# Reading a minibinder's interface with a putative gamma-glutamylcyclotransferase

The starting design was a helical minibinder of 82 residues, modelled with helices 1 and 4 against a putative gamma-glutamylcyclotransferase from Actinomycetota.

Target sequence: MTAGLFVYGTLRFPAVLEVLLGRVPDLAPATATGWRVRALPGVVYPGLVADPESVAEGLLMTGLTAAERRLLDEYESDLYELVSLSLDDGRTAWAYAWKDATEPYDWDLARFTDHDLATYAEGCRLWRQAYDTT

Starting design: MSSEFDRLINELIEELRREVRRGNHREAFRIAREILKELKRAVRDPEVAELIRKVAELARRGKHFEFIYAIFVLIKRMRARR

Predicted starting complex, target first:
Amino acid sequence: MTAGLFVYGTLRFPAVLEVLLGRVPDLAPATATGWRVRALPGVVYPGLVADPESVAEGLLMTGLTAAERRLLDEYESDLYELVSLSLDDGRTAWAYAWKDATEPYDWDLARFTDHDLATYAEGCRLWRQAYDTT
Amino acid sequence: MSSEFDRLINELIEELRREVRRGNHREAFRIAREILKELKRAVRDPEVAELIRKVAELARRGKHFEFIYAIFVLIKRMRARR
Repeated sequence: MTAGLFVYGTLRFPAVLEVLLGRVPDLAPATATGWRVRALPGVVYPGLVADPESVAEGLLMTGLTAAERRLLDEYESDLYELVSLSLDDGRTAWAYAWKDATEPYDWDLARFTDHDLATYAEGCRLWRQAYDTT
Repeated sequence: MSSEFDRLINELIEELRREVRRGNHREAFRIAREILKELKRAVRDPEVAELIRKVAELARRGKHFEFIYAIFVLIKRMRARR
């Protein structure tokens, strides 16, 4: 409960968090040396992978309730593995790491923001409705 | 509706949720159509039957997201009548 969640991809967006959680939790800039945010084959969302020569940029999310955390874990668990990592400010955080192949290039945050975010958020809304219906 | 029917519907919703999460909208749409097929088989209420026809029209017109949203509304409506 006390360790925060390092978010580096689609969960860093208020539009996504509003749809999944109904609010935007506290978010603060954070970096994680030894990690890299890669594009994934055939999808618009990224993967976090270990890379000693890289620094992953993201946000530290704090203040999640137990129910909110369970929801995010269910949202990500089919695709990602939950790992513990060290942030550059010395804090330990949880992150959803990618466990399969990636593209040989980095995820393009600006492109996602400009071209994919709105449609992605609609998919999140469908996901949440399905979650609530079961 | 039976507990077996609810179990089947929930299994299909779980599959739909996974495909939506992955961005596989074509497969999500196919699963939603399968859910509708099962709801058609279980419907007893003429009012719900009319809603099913309206929802099916969304799929025919290519209104894929609207169709999927309508499927969830329909499921909730049918469960509330138990």

Much of the binder lay along the target's C-terminal helix. Binder residues Val20, Phe65, Ile68 and Tyr69 gathered around the target's Leu126, while the binder's Ile13 and Phe72 covered target Ala130 and Thr133. From helix 1, Arg17 and Arg21 reached a neighbouring acidic patch, forming salt bridges with target Glu74 and Glu76, respectively.

All structures and effects here were computed rather than measured, with each outcome resting on an assessment of the predicted interface.

## Design 1

Val20Phe and Arg21Trp together made the predicted affinity far lower than the start's, and the binder could not be placed reliably. Arg21 had paired with target Glu76, hydrogen-bonded to the target's Tyr120 and Tyr75 backbone, and rested against its Tyr75 and Leu79. Tryptophan cannot reproduce that polar network, though phenylalanine may also have crowded the target helix.

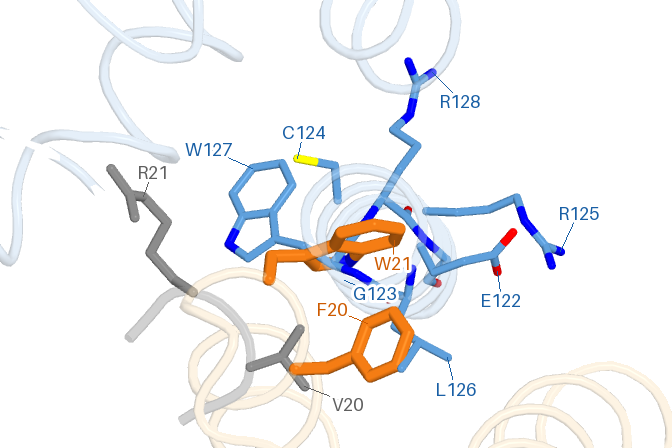
Arg21Trp and Val20Phe overlaid on the earlier pose, with old side chains gray, new ones orange and target residues, including Gly123, Leu126 and Trp127, blue. In every panel, a dashed line is a polar contact in that particular model; a bond that most other predictions lack is treated as absent in the text.

## Design 2

With Arg18Leu and Arg21Ser, the design was expected to be a much weaker binder than the start. No convincing complex emerged. Arg18 had only grazed target Asp78, so I suspect the larger cost came from serine, too short to reach Arg21's partners.

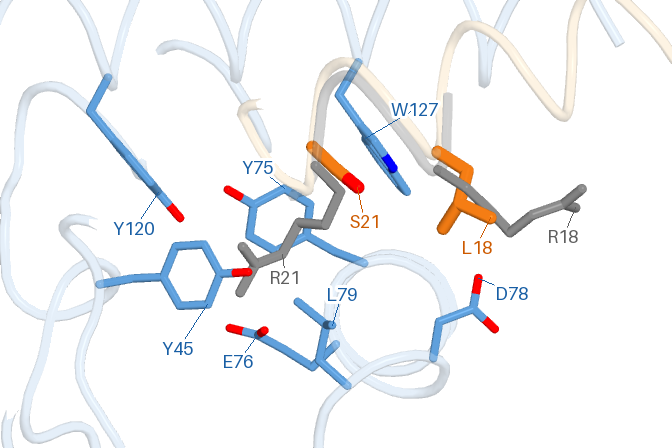
Arg21Ser and Arg18Leu on the earlier pose, near target Glu76, Asp78 and Tyr120.

## Design 3

Combining Arg17Glu, Arg21Lys and Ile75Val lowered predicted affinity sharply and left the binding mode uncertain. Glutamate put a negative charge where Arg17 had paired with target Glu74, and lysine kept Arg21's charge without its branched array of hydrogen-bond donors. Valine also shortened a side chain touching target Thr133. Any of these could have contributed.

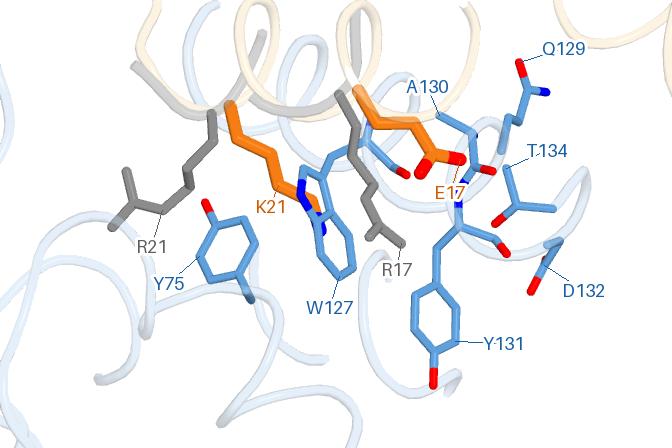
Arg21Lys and Arg17Glu on the earlier pose, with target Tyr75, Trp127 and Tyr131.

## Design 4

Arg17Glu, Arg21Ser and Tyr69Ile gave a far lower predicted affinity than the start, with no dependable placement. Both salt-bridging arginines were gone, as was the hydroxyl through which Tyr69 had bonded to target Glu122 and Arg125. That was probably too much polar anchoring to lose.

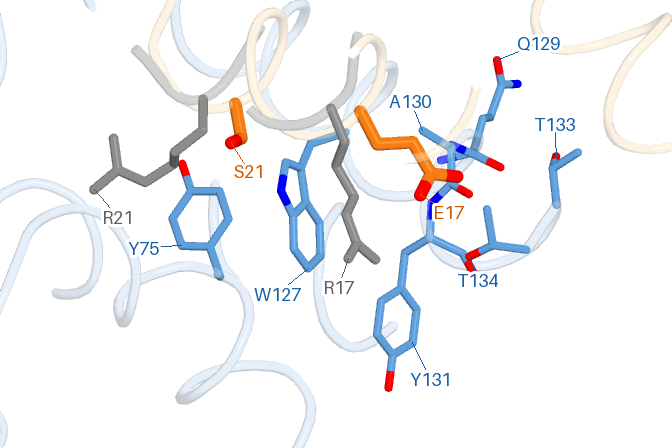
Arg21Ser and Arg17Glu superposed on the earlier pose, beside target Tyr75, Trp127 and Ala130.

## Design 5

The design carrying Arg17Met and Ile68Glu was expected to bind much more weakly, and its position was unresolved. Methionine gave up the salt bridge to target Glu74, while glutamate introduced a charge where Ile68 had met target Leu126. Burying a carboxylate against leucine is usually costly, which makes it a plausible culprit.

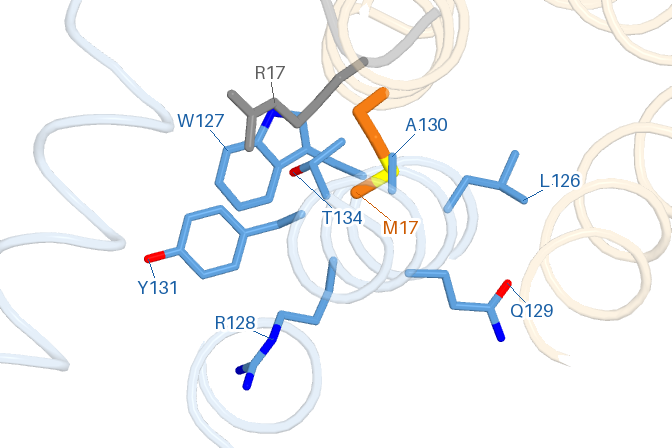
Arg17Met on the earlier pose, facing target Trp127, Ala130 and Tyr131.

## Design 6

After Asn10Phe and Arg17Phe, predicted affinity was far lower than the start's. Asn10 had touched target Thr134, and Arg17 had lain across the target's Trp127, Ala130 and Tyr131. Two rigid rings may have fitted poorly there, and neither could form a salt bridge, but the modelled complex was too uncertain to tell.

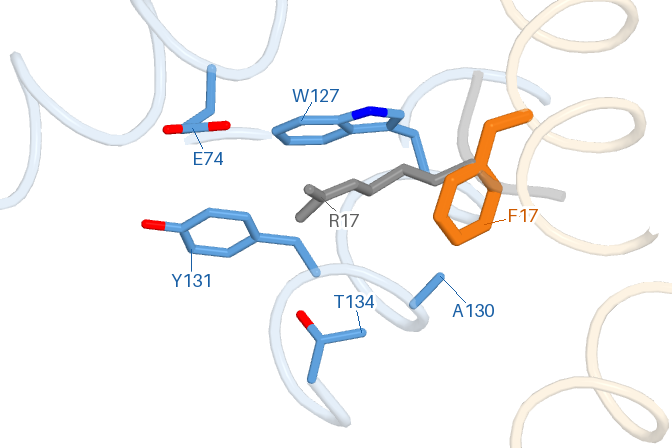
Arg17Phe with target Glu74, Trp127 and Tyr131.

## Design 7

Phe65His, Ile75Phe and Lys76Arg, all on helix 4, were expected to make a much weaker binder, for which no reliable arrangement was found. Histidine offered target Leu126 a more polar partner, and phenylalanine added bulk by target Thr133. Lys76 had made no consistent contact, so the first two replacements seem likelier causes.

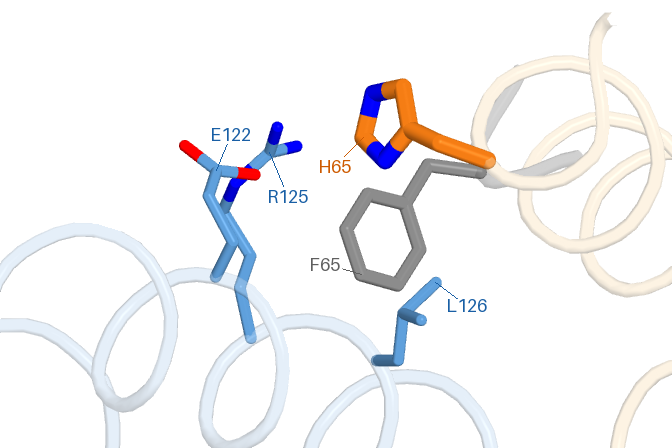
Phe65His overlaid on the earlier pose, with target Glu122, Arg125 and Leu126.

## Design 8

Arg17Met, Arg21Phe and Arg22Ser sent predicted affinity far below the start's, without a trustworthy complex. They stripped three positive charges from beside the acidic patch, removing both salt-bridging groups and the long side chain that had leaned on target Leu79. Uncharged substitutes apparently could not compensate.

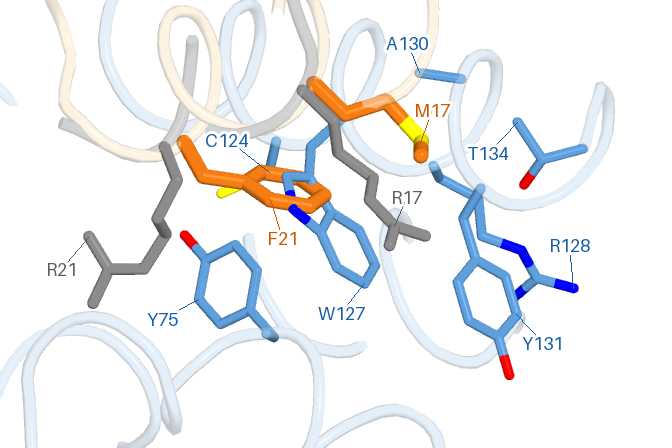
Arg21Phe and Arg17Met on the earlier pose, near target Tyr75, Trp127 and Tyr131.

## Design 9

With Arg17Met, Phe65Val and Phe72Val, predicted affinity was again far lower, leaving the start as the running best. Met17 kept arginine's packing but not its salt bridge. Val65 no longer reached target Leu126, and Val72 and the binder's Ile13 both lost target Thr133, although binder Lys76 picked it up. Shrinking two aromatic residues together probably thinned the nonpolar face too much.

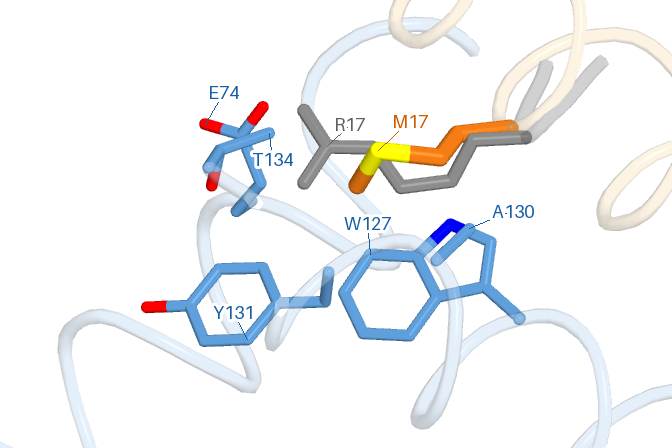
Arg17Met among target Glu74, Trp127, Ala130 and Tyr131.

## Design 10

Val20Leu and Arg22Lys raised predicted affinity, and this design became the running best. Leu20 kept valine's contacts with target Leu126 and Trp127 but lost target Gly123. Where Arg22 had rested on target Leu79, lysine only brushed that residue and the target's Val43 and Tyr45. The larger leucine may have fitted the hydrophobic surface more closely, but the contacts alone do not explain the gain.

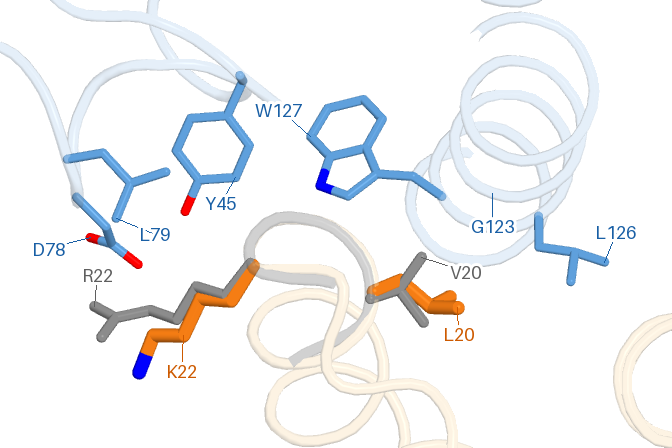
Val20Leu and Arg22Lys with target Leu79, Leu126 and Trp127.

## Design 11

Adding His25Phe, Tyr69Ser and Arg79Gln to design 10 was expected to give a stronger binder, and all three were carried forward in the new running best. His25, on helix 2, had hardly reached target Thr119; phenylalanine settled against target Gly123, whose lack of a side chain leaves room for a ring. Tyr69, which in design 10 lay against target Arg125, Leu126 and Gln129 without its earlier hydrogen bonds, gave way to a serine bonded to that glutamine.

Meanwhile, Gln79 lost arginine's hydrogen bond to the target's Thr133 backbone, and binder Asn10 left target Thr134. The new contacts presumably outweighed these losses, though no single replacement can take the credit.

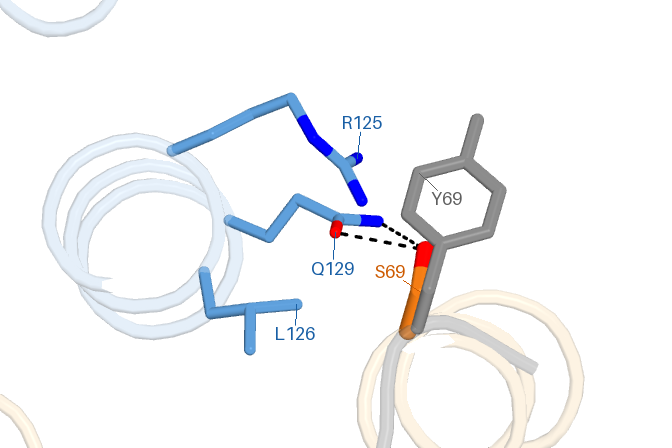
Tyr69Ser beside target Arg125, Leu126 and Gln129.

## Design 12

Arg17Met and Lys76Gln left predicted affinity about level with design 11 and were not kept. Methionine lost target Glu74 but still covered the target's Trp127, Ala130 and Tyr131, while binder position 76 skimmed target Thr133 either way. In this background, packing at position 17 seemed sufficient without the salt bridge.

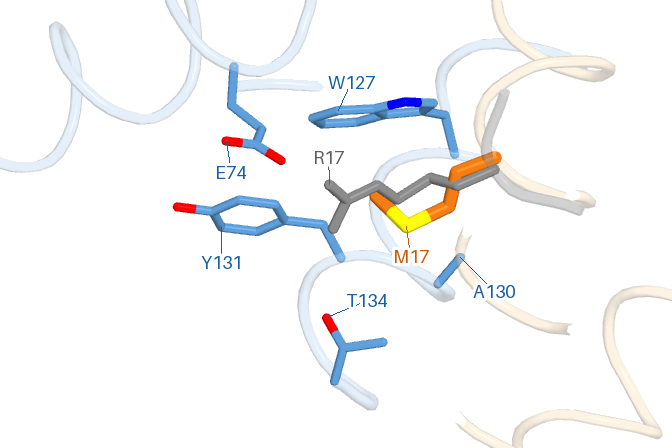
Arg17Met shown with target Glu74, Trp127 and Tyr131.

## Design 13

The combination of Arg17Met, Lys22Arg and Lys76Gln was expected to bind about as well as the running best, which stayed in place. Met17 and Gln76 behaved as before, while Arg22 regained target Leu79 and paired with target Asp78. Compared with design 12, this salt bridge brought no evident benefit, perhaps because water competes well at the interface edge.

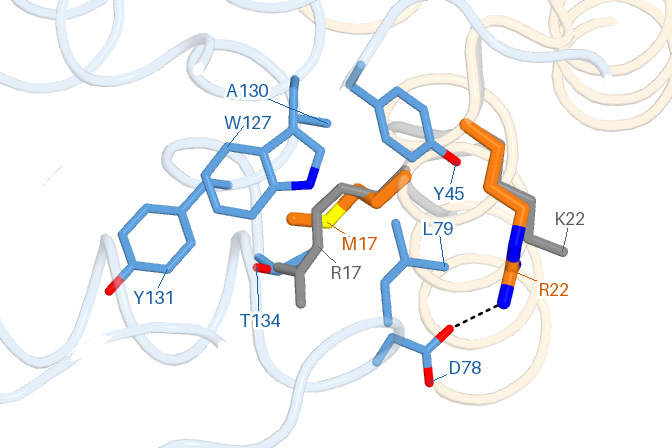
Arg17Met and Lys22Arg with target Asp78, Leu79 and Trp127.

## Design 14

Arg17Ile, Ser69Gln and Phe72Gln made predicted affinity far lower than design 11's, and the docking became uncertain. Branched isoleucine may not follow arginine's path over target Trp127 as methionine could. The glutamines replaced a short hydrogen-bond partner for target Gln129 and a nonpolar cover for target Ala130, so the cost may have been shared.

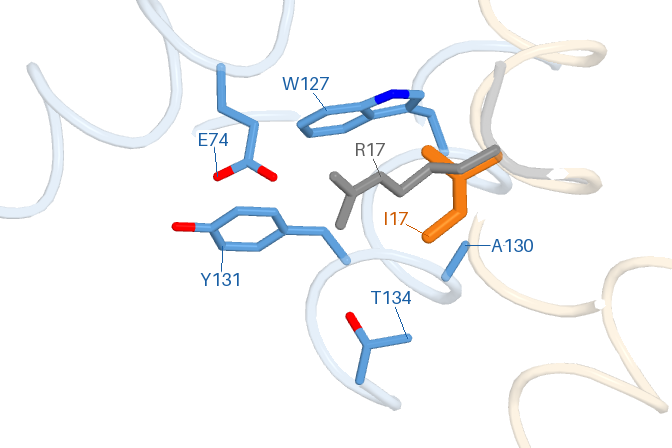
Arg17Ile on the earlier pose, near target Glu74, Trp127 and Tyr131.

## Design 15

With Phe65Tyr and Phe72Val, the design was expected to be a weaker binder than the running best. Phe65 had by now spread across target Thr119, Glu122 and Leu126, and tyrosine lost the first of these. Val72 kept its partners, but the binder's Ile13, Arg17 and Ile75 lost packing against target Ala130, Glu74 and Thr133, respectively. Binder Arg18 gained target Asp78, and the overall pattern suggests a shift into a looser fit.

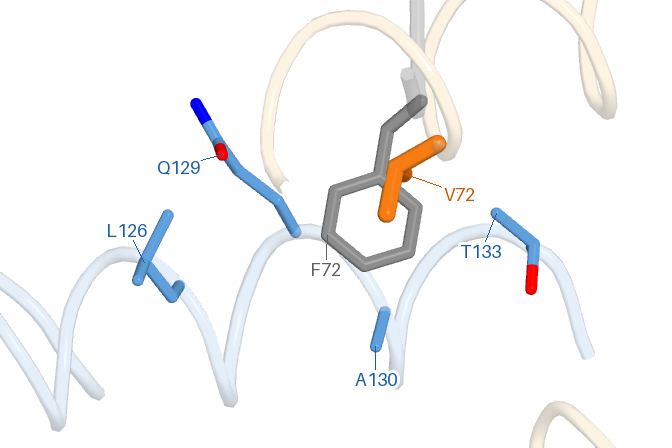
Phe72Val facing target Gln129, Ala130 and Thr133.

## Design 16

Lys22Arg, Ile71Val and Phe72Val left predicted affinity essentially unchanged, so design 11 stood. Val72 lost target Thr133 and binder Ile13 lost target Thr134, while the binder's Arg22 and Arg18 met target Leu79 and Asp78. Position 71 had no regular target contact before or after. Valine at 72 was thus tolerable here, hinting that the replacements of Phe65 mattered in designs 9 and 15.

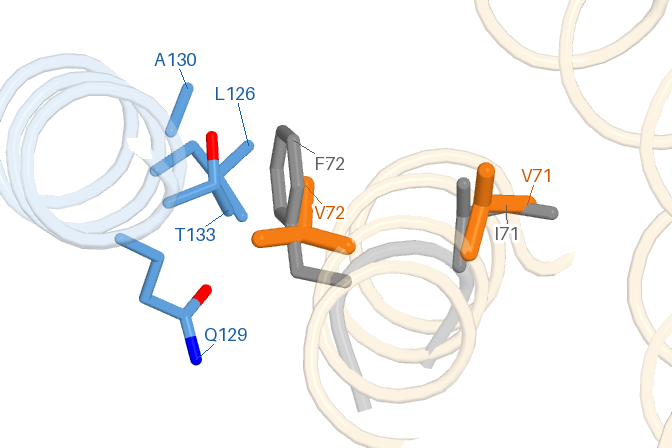
Phe72Val and Ile71Val with target Leu126, Gln129, Ala130 and Thr133.

## Design 17

Arg21Ile, Lys22Val and Phe72Ile were expected to yield a much weaker binder than the running best, and no credible complex formed in the prediction. Lys22 had been peripheral and position 72 had just tolerated an aliphatic residue. The likeliest cause was therefore the loss of Arg21's bonds to target Tyr75, Glu76 and Tyr120.

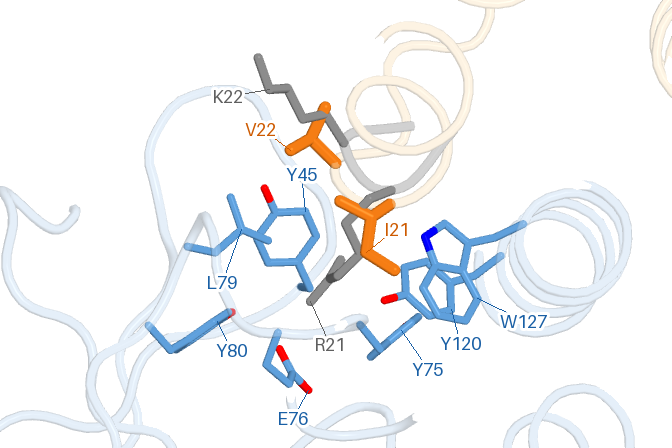
Arg21Ile and Lys22Val on the earlier pose, beside target Tyr75, Glu76, Leu79 and Tyr120.

## Design 18

After Lys22Ala and Ser69Thr, predicted affinity was far lower than design 11's, with the binder's placement in doubt. The contacts do not explain so large a fall: Lys22 had touched the target only lightly, and threonine retains a hydroxyl that could serve target Gln129. The added methyl group or the lost positive charge might have mattered.

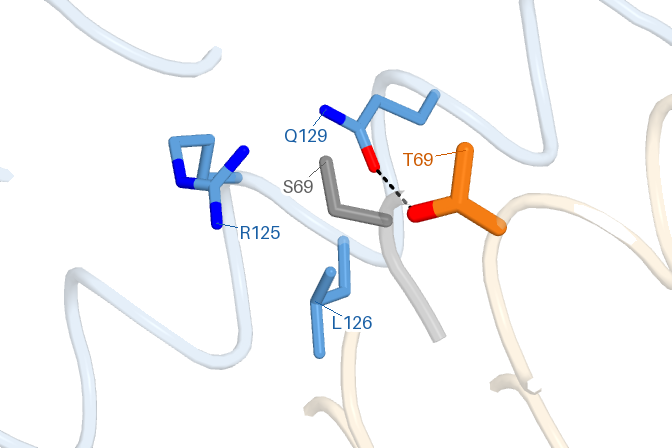
Ser69Thr superposed on the earlier pose, with target Arg125, Leu126 and Gln129.

## Design 19

Arg17Met with Lys22Arg gave much the same predicted affinity as the running best, and neither was adopted. Methionine again preserved the packing on target Trp127, Ala130 and Tyr131 without the salt bridge. Arg22 lay against target Leu79, this time without pairing with target Asp78.

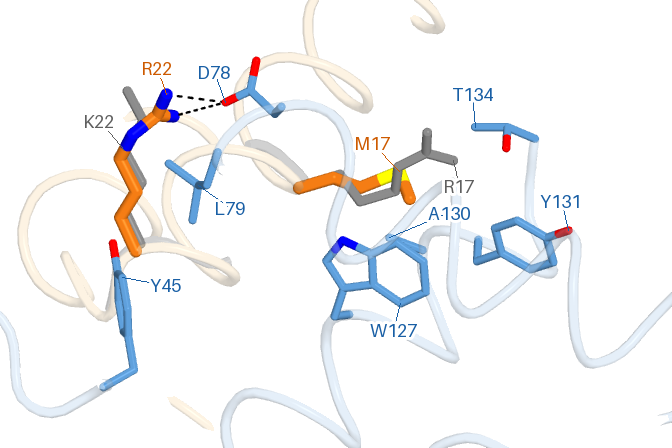
Arg17Met and Lys22Arg near target Leu79, Trp127 and Tyr131.

## What the predictions favor

The best overall was design 11, carrying Val20Leu, Arg22Lys, His25Phe, Tyr69Ser and Arg79Gln. Its interface was modelled with confidence, and its predicted affinity was far higher than the start's.

Final design: MSSEFDRLINELIEELRRELRKGNFREAFRIAREILKELKRAVRDPEVAELIRKVAELARRGKHFEFISAIFVLIKRMQARR

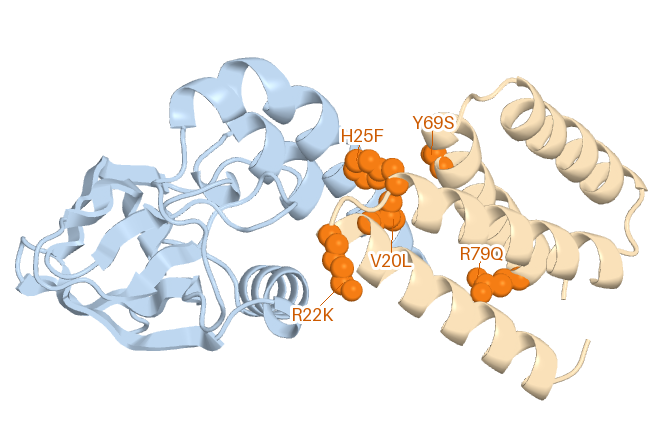
The whole final complex, with the target pale blue, the binder pale orange and side chains that differ from the start as orange spheres.

The predictions favor arginine at binder position 21, tying together target Tyr75, Glu76 and Tyr120. Every design that replaced it, even with lysine, fared far worse, although it was never replaced alone. Position 17 appears to need a long, flexible side chain across target Trp127, Ala130 and Tyr131; arginine and methionine both served in the improved background.

Along the target's C-terminal helix, they favor a nonpolar face: binder Leu20, Phe65 and Ile68 around target Leu126, and binder Ile13, Phe72 and Ile75 towards target Thr133, with some room for valine at 72. Phe25 against target Gly123 and a small Ser69 bonded to target Gln129 belong to the preferred combination, and position 22 accepts lysine or arginine.

Because replacements always came in groups, the cautions are inferences. The predictions argue against acidic residues at binder positions 17 and 68, rigid or beta-branched ones at 17, smaller or more polar substitutes for Phe65, and stripping positive charge from beside the target's acidic patch.